Q: The target is a protease complex subunit PrcB family protein from a Flavobacteriaceae bacterium: MKFIVSVILPLTFALSCGNSKEALKNEGSQEKPAMTKEISKETEQESQDYFVILQEAYGGLEKEENRVITNNKELHEAYGIINRFRRPGLPVPEIDFEKYNVVAIFLGERSSGGYSAEISSISSVKNDLVINVKENRPNPDENQVTAICQPFCFVKIPKPDSKQAIVFRKN

The starting minibinder is: MPPELEKKMEEVIEEIHKAIQEVGDKVQDKALEIFGEEKAPEIEHTISLAKIRLFLKAKREVEKFFESLQ

Modelled complex:
């Protein structure tokens, strides 16, 4: 009894804290409320809002992969991957694909904890909706769980204009 | 690794997946019985992560074993 509770609590807090911090940084942070104010050099670039649906350290893919999800079939396929060990599986959200797409960022396998996937920014330019992907790495000065993980995140993004293509950039 | 050996390794890994699902489901059922349905989301989340962690660890050890047969 005590053993089960202890295992549940540490894993939940570690994963929740990591996911919550990254999710809050992307969703709830007003640190970048003026993303529309800054034009560094490109006069055609415009930053875009997005919403993190899910971010986890485990349950992704062995190999690095980014997916653009534009319909319910593709969304169910992505949830099939992350739900393979869940009972019940996480519910597949209702997404209005007339207004949104979903991107799935799978980092691939890592040999320790402390890795996470996130979107650092989304930039709309004339012909592209650029998804800037960031891999957070463990702090070398901190102890990490020695466990194989497969980090990923699912993010709801605005549907690109009909003339735009979605492009992933790793920064 | 020869293709036949790789296929055998994949069969072993699939059996591990099935075994972990069975054990994890039993642990989850017991935890739900003890802590109640109000804790279900937390328990279900935690058990799924434990299953995944165990699977990845076991898969890696099996891969090492099959590689050593080379």
């Amino acid at each position: 009894m005590k053993f089960i509770v202890s295992v549940i609590l540490p894993l939940t807090f570690a994963l929740s804290c990591g996911n919550s911090k990254e999710a809050l940084k992307n969703e709830g942070s007003q640190e970048k409320p003026a993303m529309t104010k800054e034009i560094s050099k490109e006069t055609e670039q415009e930053s875009q809002d997005y919403f993190v649906i899910l971010q986890e350290a485990y349950g992704g893919l062995e190999k690095e992969e980014n997916r653009v999800i534009t319909n319910n079939k593709e969304l169910h396929e992505a949830y099939g991957i992350i739900n393979r060990f869940r009972r019940p599986g996480l519910p597949v959200p209702e997404i209005d694909f007339e207004k949104y797409n979903v991107v799935a960022i799978f980092l691939g396998e890592r040999s320790s904890g402390g890795y996470s996937a996130e979107i650092s920014s989304i930039s709309s330019v004339k012909n592209d909706l650029v998804i800037n992907v960031k891999e957070n790495r463990p702090n070398p000065d901190e102890n990490q769980v020695t466990a194989i993980c497969q980090p990923f995140c699912f993010v709801k993004i605005p549907k690109p204009d009909s003339k735009q293509a979605i492009v992933f950039r790793k920064n | 690794m020869p293709p036949e050996l790789e296929k055998k390794m994949e069969e072993v890994i699939e059996e591990i997946h099935k075994a972990i699902q069975e054990v994890g489901d039993k642990v989850q059922d017991k935890a739900l019985e003890i802590f109640g349905e109000e804790k279900a989301p937390e328990i279900e989340h935690t058990i799924s992560l434990a299953k995944i962690r165990l699977f990845l660890k076991a898969k890696r050890e099996v891969e090492k074993f099959f590689e050593s047969l080379q």

A: All structures here, and all verdicts on whether binding rises, falls or holds, are computed rather than measured.

Q: In the binder's second helix, F55 rests on target F85, and L56 on target I148 and Q150. What happens to binding with F55I and L56Q?

A: It is predicted to stay roughly unchanged, so the starting design remains our template. I55 still meets F85, while Q56 keeps both neighbours and hydrogen-bonds to the target backbone at G59 and I148. Binder H17 and K51 stop packing on F85, so gains and losses may cancel.

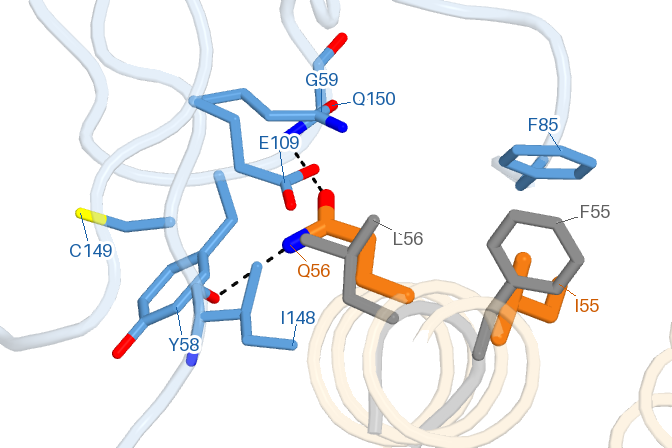
L56Q and F55I near target G59, F85, I148 and Q150, with old side chains gray, new ones orange and target residues blue. Only one of the repeated predictions is pictured each time, with dashes for its possible hydrogen bonds; the text follows the consensus of the predictions, so the two can differ.

Q: Binder D29 forms a salt bridge with target R87, and K51 lies against target F85, hydrogen-bonding to its backbone. What consequence do D29Q and K51F have?

A: Predicted binding becomes far weaker, with no reliable placement on the target. Glutamine lacks the charge for the bridge and phenylalanine's side chain cannot donate that hydrogen bond, so either loss could matter.

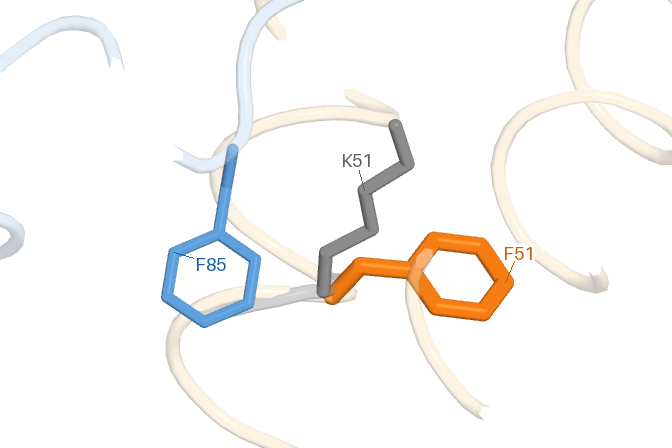
K51F beside target F85, with the mutant laid onto the template's pose.

Q: I34 and F35, in the binder's first helix, have no steady target contact. Do I34V and F35L make a better or a worse binder?

A: Neither; the prediction is comparable. The smaller side chains also stay off the target and are still hydrophobic, which probably explains it.

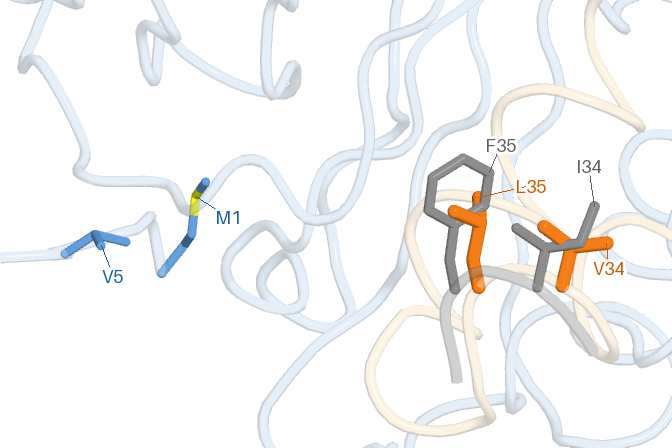
F35L and I34V with target M1 and V5.

Q: Binder H45 only grazes target E56 and R86, while F55 sits on target F85. What happens with H45Q and F55M?

A: Little changes in predicted binding. Q45 hydrogen-bonds to R86, M55 stays on F85, and binder R60 pairs with target E109. However, binder H17 and Q21 lose their hold around F85, perhaps offsetting the gains.

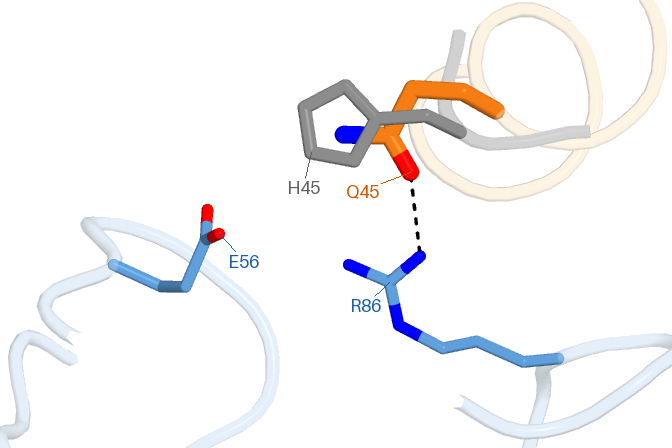
H45Q near target E56 and R86.

Q: Binder D25 holds target R87 through packing, a backbone hydrogen bond and a salt bridge, and I52 touches target Y58 and F85. What follows from D25Q and I52Y?

A: Modelled binding is about the same, in a shifted pose. Y52 reaches further, adding target G59 and hydrogen bonds to target Q150. Q25 merely brushes R87, and binder D29 loses its bridge too. The tyrosine may compensate for the lost charge pairs.

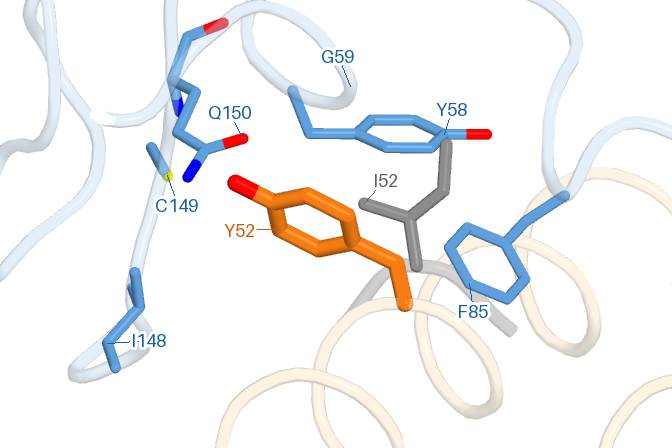
I52Y among target Y58, G59, F85 and Q150.

Q: Binder Q21 touches target F85 and hydrogen-bonds to the backbone of target R84; S48 lies against target R86. Is the Q21D, S48L mutant better or worse?

A: A better binder by prediction, and it becomes the template. The pose shifts, L48 covers both F85 and R86, and D21 stays on F85 while binder H17 takes over the bond to R84. Leucine plausibly suits the aromatic ring and arginine's hydrocarbon stem better than small, polar serine, though D21 may share the credit.

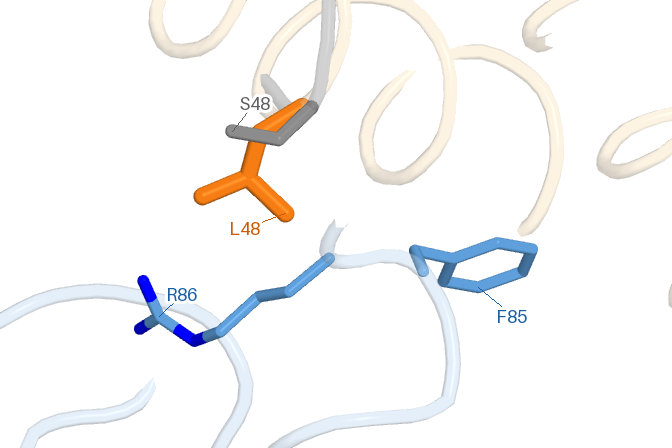
S48L against target F85 and R86, with the old binder laid onto the new pose.

Q: Binder I20 hardly reaches target F85, and E44 rests on target P88. What happens if we go with I20M and E44L?

A: Predicted binding gets much weaker, and no dependable pose emerges. Removing an acid near the target's arginine-rich loop could hurt, as could disturbing the binder's own packing at position 20.

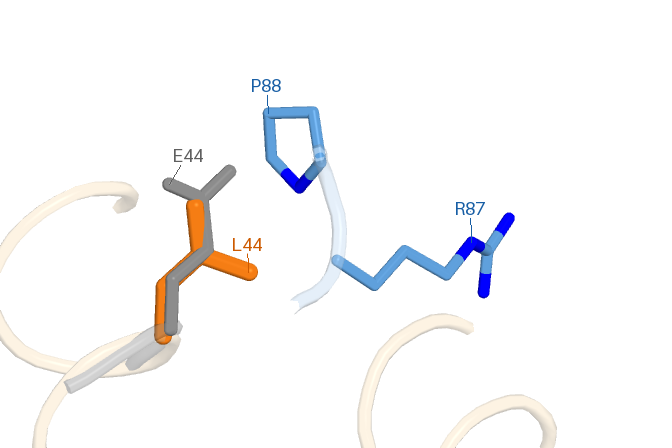
E44L near target R87 and P88, with the mutant laid onto the template's pose.

Q: Binder D21 touches target F85, and L48 spans target F85 and R86. What consequence do D21V and L48E have?

A: Essentially none is predicted, so the template stays. In a shifted pose, V21 keeps F85, while E48 retains both partners and forms a salt bridge with R86. Glutamate may trade some hydrophobic burial for charge pairing.

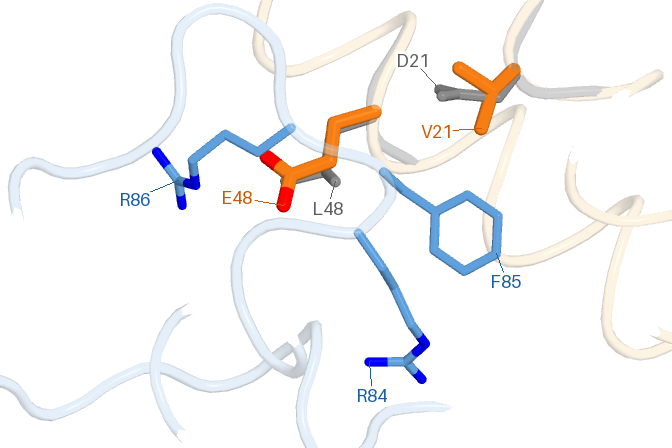
L48E and D21V near target R84, F85 and R86.

Q: Binder Q28 hydrogen-bonds to the backbone of target R87, and L56 now lies against target E62. Do Q28Y and L56I help or hurt?

A: They give a far worse binder in the prediction. The pose moves: Y28 meets target K2 instead, I56 meets target Q150, and binder E44 leaves target P88. Losing the backbone bond may loosen the grip on that loop, although the branched isoleucine could also contribute.

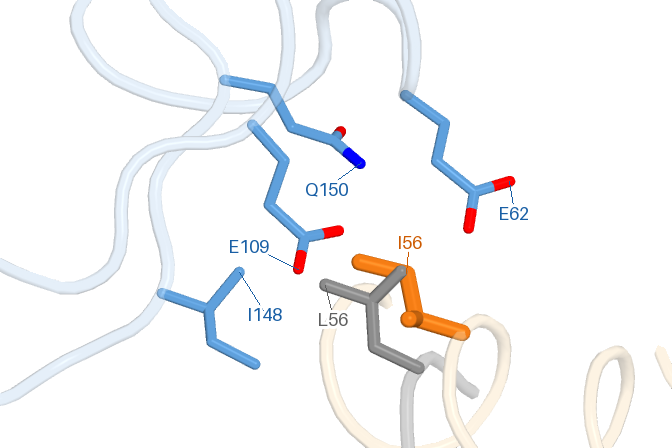
L56I near target E62, E109, I148 and Q150.

Q: Binder E38 has no lasting target contact, and L56 touches target E62. What happens with E38A and L56M?

A: Predicted binding is roughly level. A38 stays clear, and flexible M56 reaches target E109 as well as E62. Binder D21 gains a bridge to target R87 while H17 loses its bond to target R84, possibly an even trade.

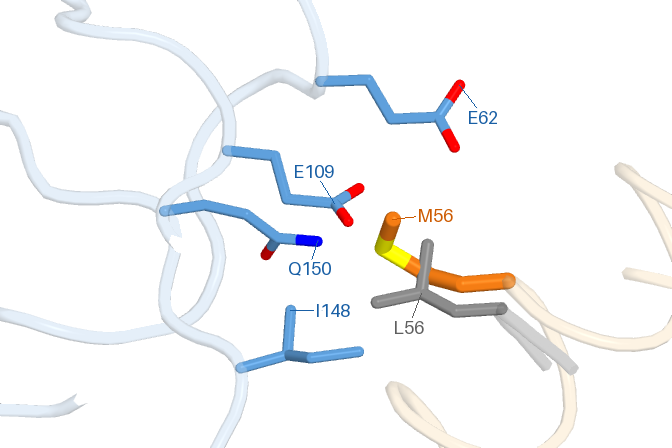
L56M near target E62 and E109.

Q: Binder E44 lies on target P88, and F55 on target F85. What is the effect of E44P and F55M?

A: Modelled binding becomes much weaker. The pose shifts, P44 only skims target R87, and binder H17 and K51 stop packing on F85, though M55 remains there. Since F55M was tolerated in an earlier pairing, suspicion falls on proline, which removes the acid and can distort a helix.

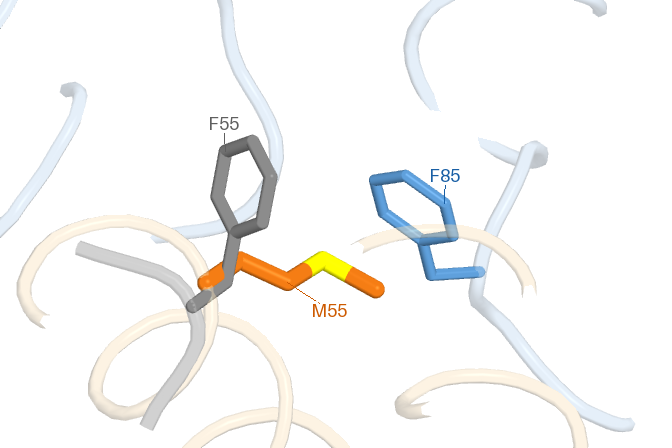
F55M beside target F85, with the old binder laid onto the new pose.

Q: Binder L49 rests against target Y58, and L56 against target E62. Do L49Q and L56F give a better or a worse binder?

A: A worse one, as predicted. Q49 keeps Y58 and adds a hydrogen bond to it, and F56 adds target Q150, but the pose shifts and binder D21 leaves target F85. The extra contacts don't explain the decline; the tyrosine may prefer a leucine neighbour, or F56 may be too bulky.

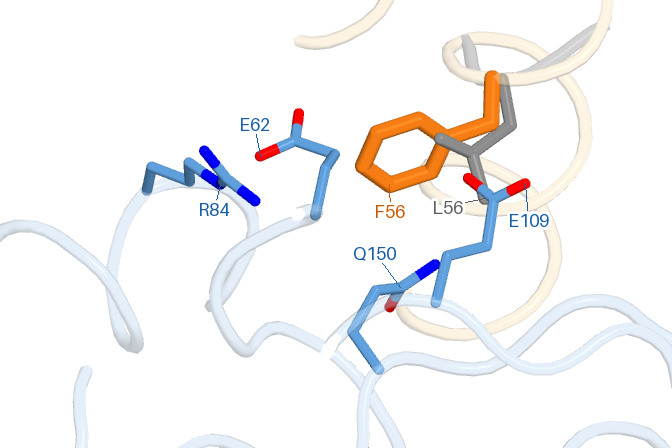
L56F near target E62 and Q150, with the old binder laid onto the new pose.

Q: Binder K51 touches target F85 and bonds to its backbone, while E61 makes no steady contact. What happens with K51R and E61A?

A: Predicted binding improves, and this mutant is the new template. R51 lies against F85 and target R87 despite the like charge, and A61 stays off the target. As the pose shifts, binder D21 bridges to R87 and R60 to target E62. Arginine's flat end may stack well here, with D21 easing the repulsion, but neither mutation is tested alone.

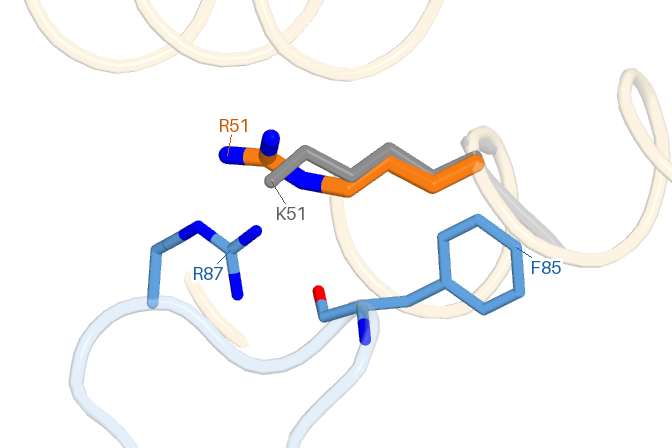
K51R beside target F85 and R87.

Q: Binder I20 now has no steady target contact, and L49 sits on target Y58. What consequence do I20W and L49F have?

A: Binding is predicted to become far weaker. The pose shifts, yet F49 still meets Y58 and W20 gains no steady partner, so the contacts offer little explanation. The larger rings may crowd the binder's helices or the interface.

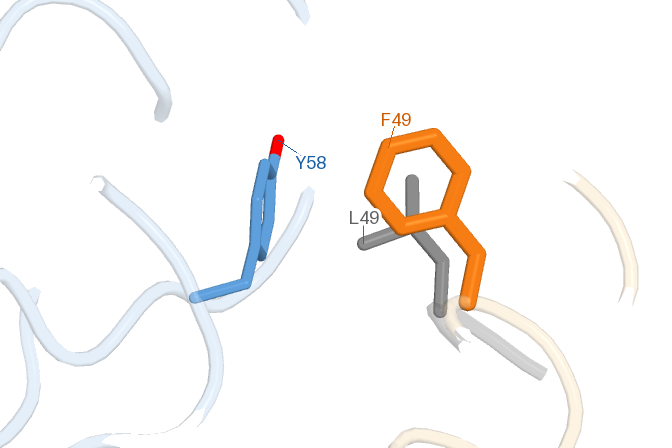
L49F beside target Y58.

Q: Binder E38 is off the interface, and L48 covers target F85 and R86. Is the E38T, L48W mutant better or worse?

A: Worse, according to the prediction. T38 stays clear and W48 adds target Y58, but binder H45 loses Y58, H17 its bond to target R84, and L56 its contact with target E62. Tryptophan may be oversized where leucine and glutamate fit.

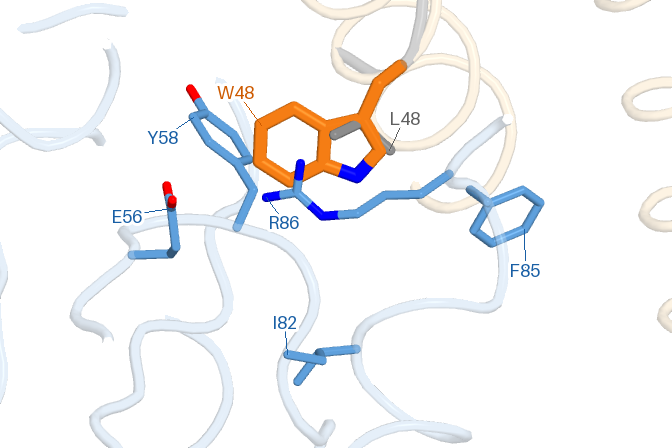
L48W among target Y58, F85 and R86, with the old binder laid onto the new pose.

Q: Binder H17 touches target F85 and bonds to the backbone of target R84; P41 has no steady contact. What happens with H17Y and P41Y?

A: Predicted binding barely moves, so the template stands. Y17 preserves both interactions, leans on R84 and hydrogen-bonds to target R87, while Y41 stays unengaged. Either ring seems able to serve at 17, and the added contacts bring no evident gain.

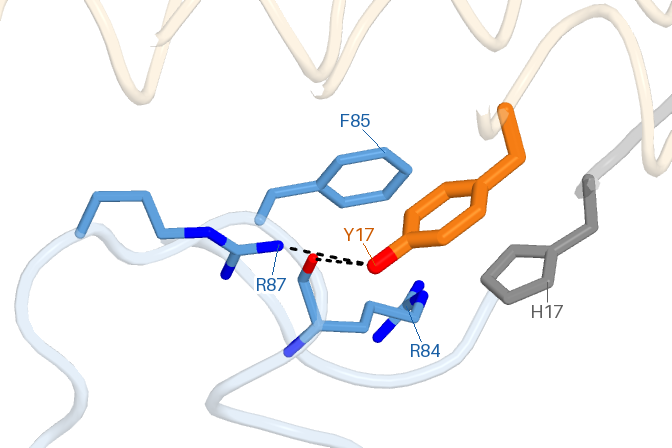
H17Y near target R84, F85 and R87.

Q: E14 and G24, in the binder's first helix, both lack steady target contacts. What consequence do E14K and G24L have?

A: Predicted binding becomes stronger, and both are carried forward. Neither new residue engages the target steadily, so contacts don't account for it. Replacing flexible glycine with helix-friendly leucine may steady the helix facing target R87, or the changed charge may help.

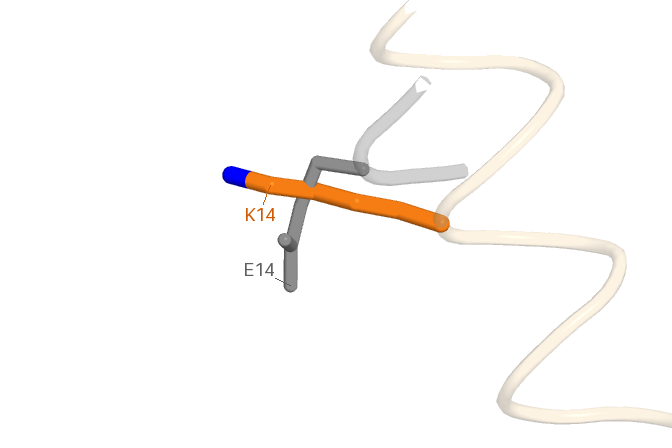
E14K, with no target residue close enough to be drawn.

Q: Which design is best overall?

A: That mutant, which carries E14K, Q21D, G24L, S48L, K51R and E61A. It is predicted to bind far better than the starting design, with a confidently modelled interface.

Its sequence is: MPPELEKKMEEVIKEIHKAIDEVLDKVQDKALEIFGEEKAPEIEHTILLARIRLFLKAKRAVEKFFESLQ

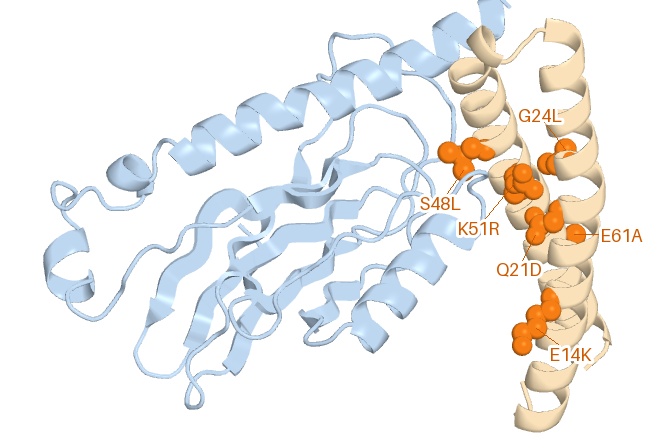
The final complex, with the target pale blue, the binder pale orange and side chains that differ from the start as orange spheres.

Q: What does this target want from a binder?

A: The predictions favor enclosing target F85 with binder H17, L48, R51, I52 and F55, and covering target Y58 with H45, L49 and I52. Position 48 suits a medium-sized side chain, leucine or glutamate. Positions 17, 52 and 55 accept other aromatic or hydrophobic residues.

Around that patch, they favor hydrogen bonds from binder H17, R51 and Q28 to the target backbone at R84, F85 and R87. Charges should be complementary: binder acids at 21 and 25 face target R87, though each can be traded away, and binder K59 and R60 face target E62, with R60 also reaching E109. Binder E44 belongs against target P88, and leucine, methionine or glutamine serves at 56.

They disfavor replacing binder I20, E44 or L49, placing large rings at 28, 48, 51 or 56, and putting isoleucine at 56. These warnings all come from paired mutations, so individual blame is uncertain. Extra contacts alone do not ensure better predicted binding, and residues off the interface can matter too.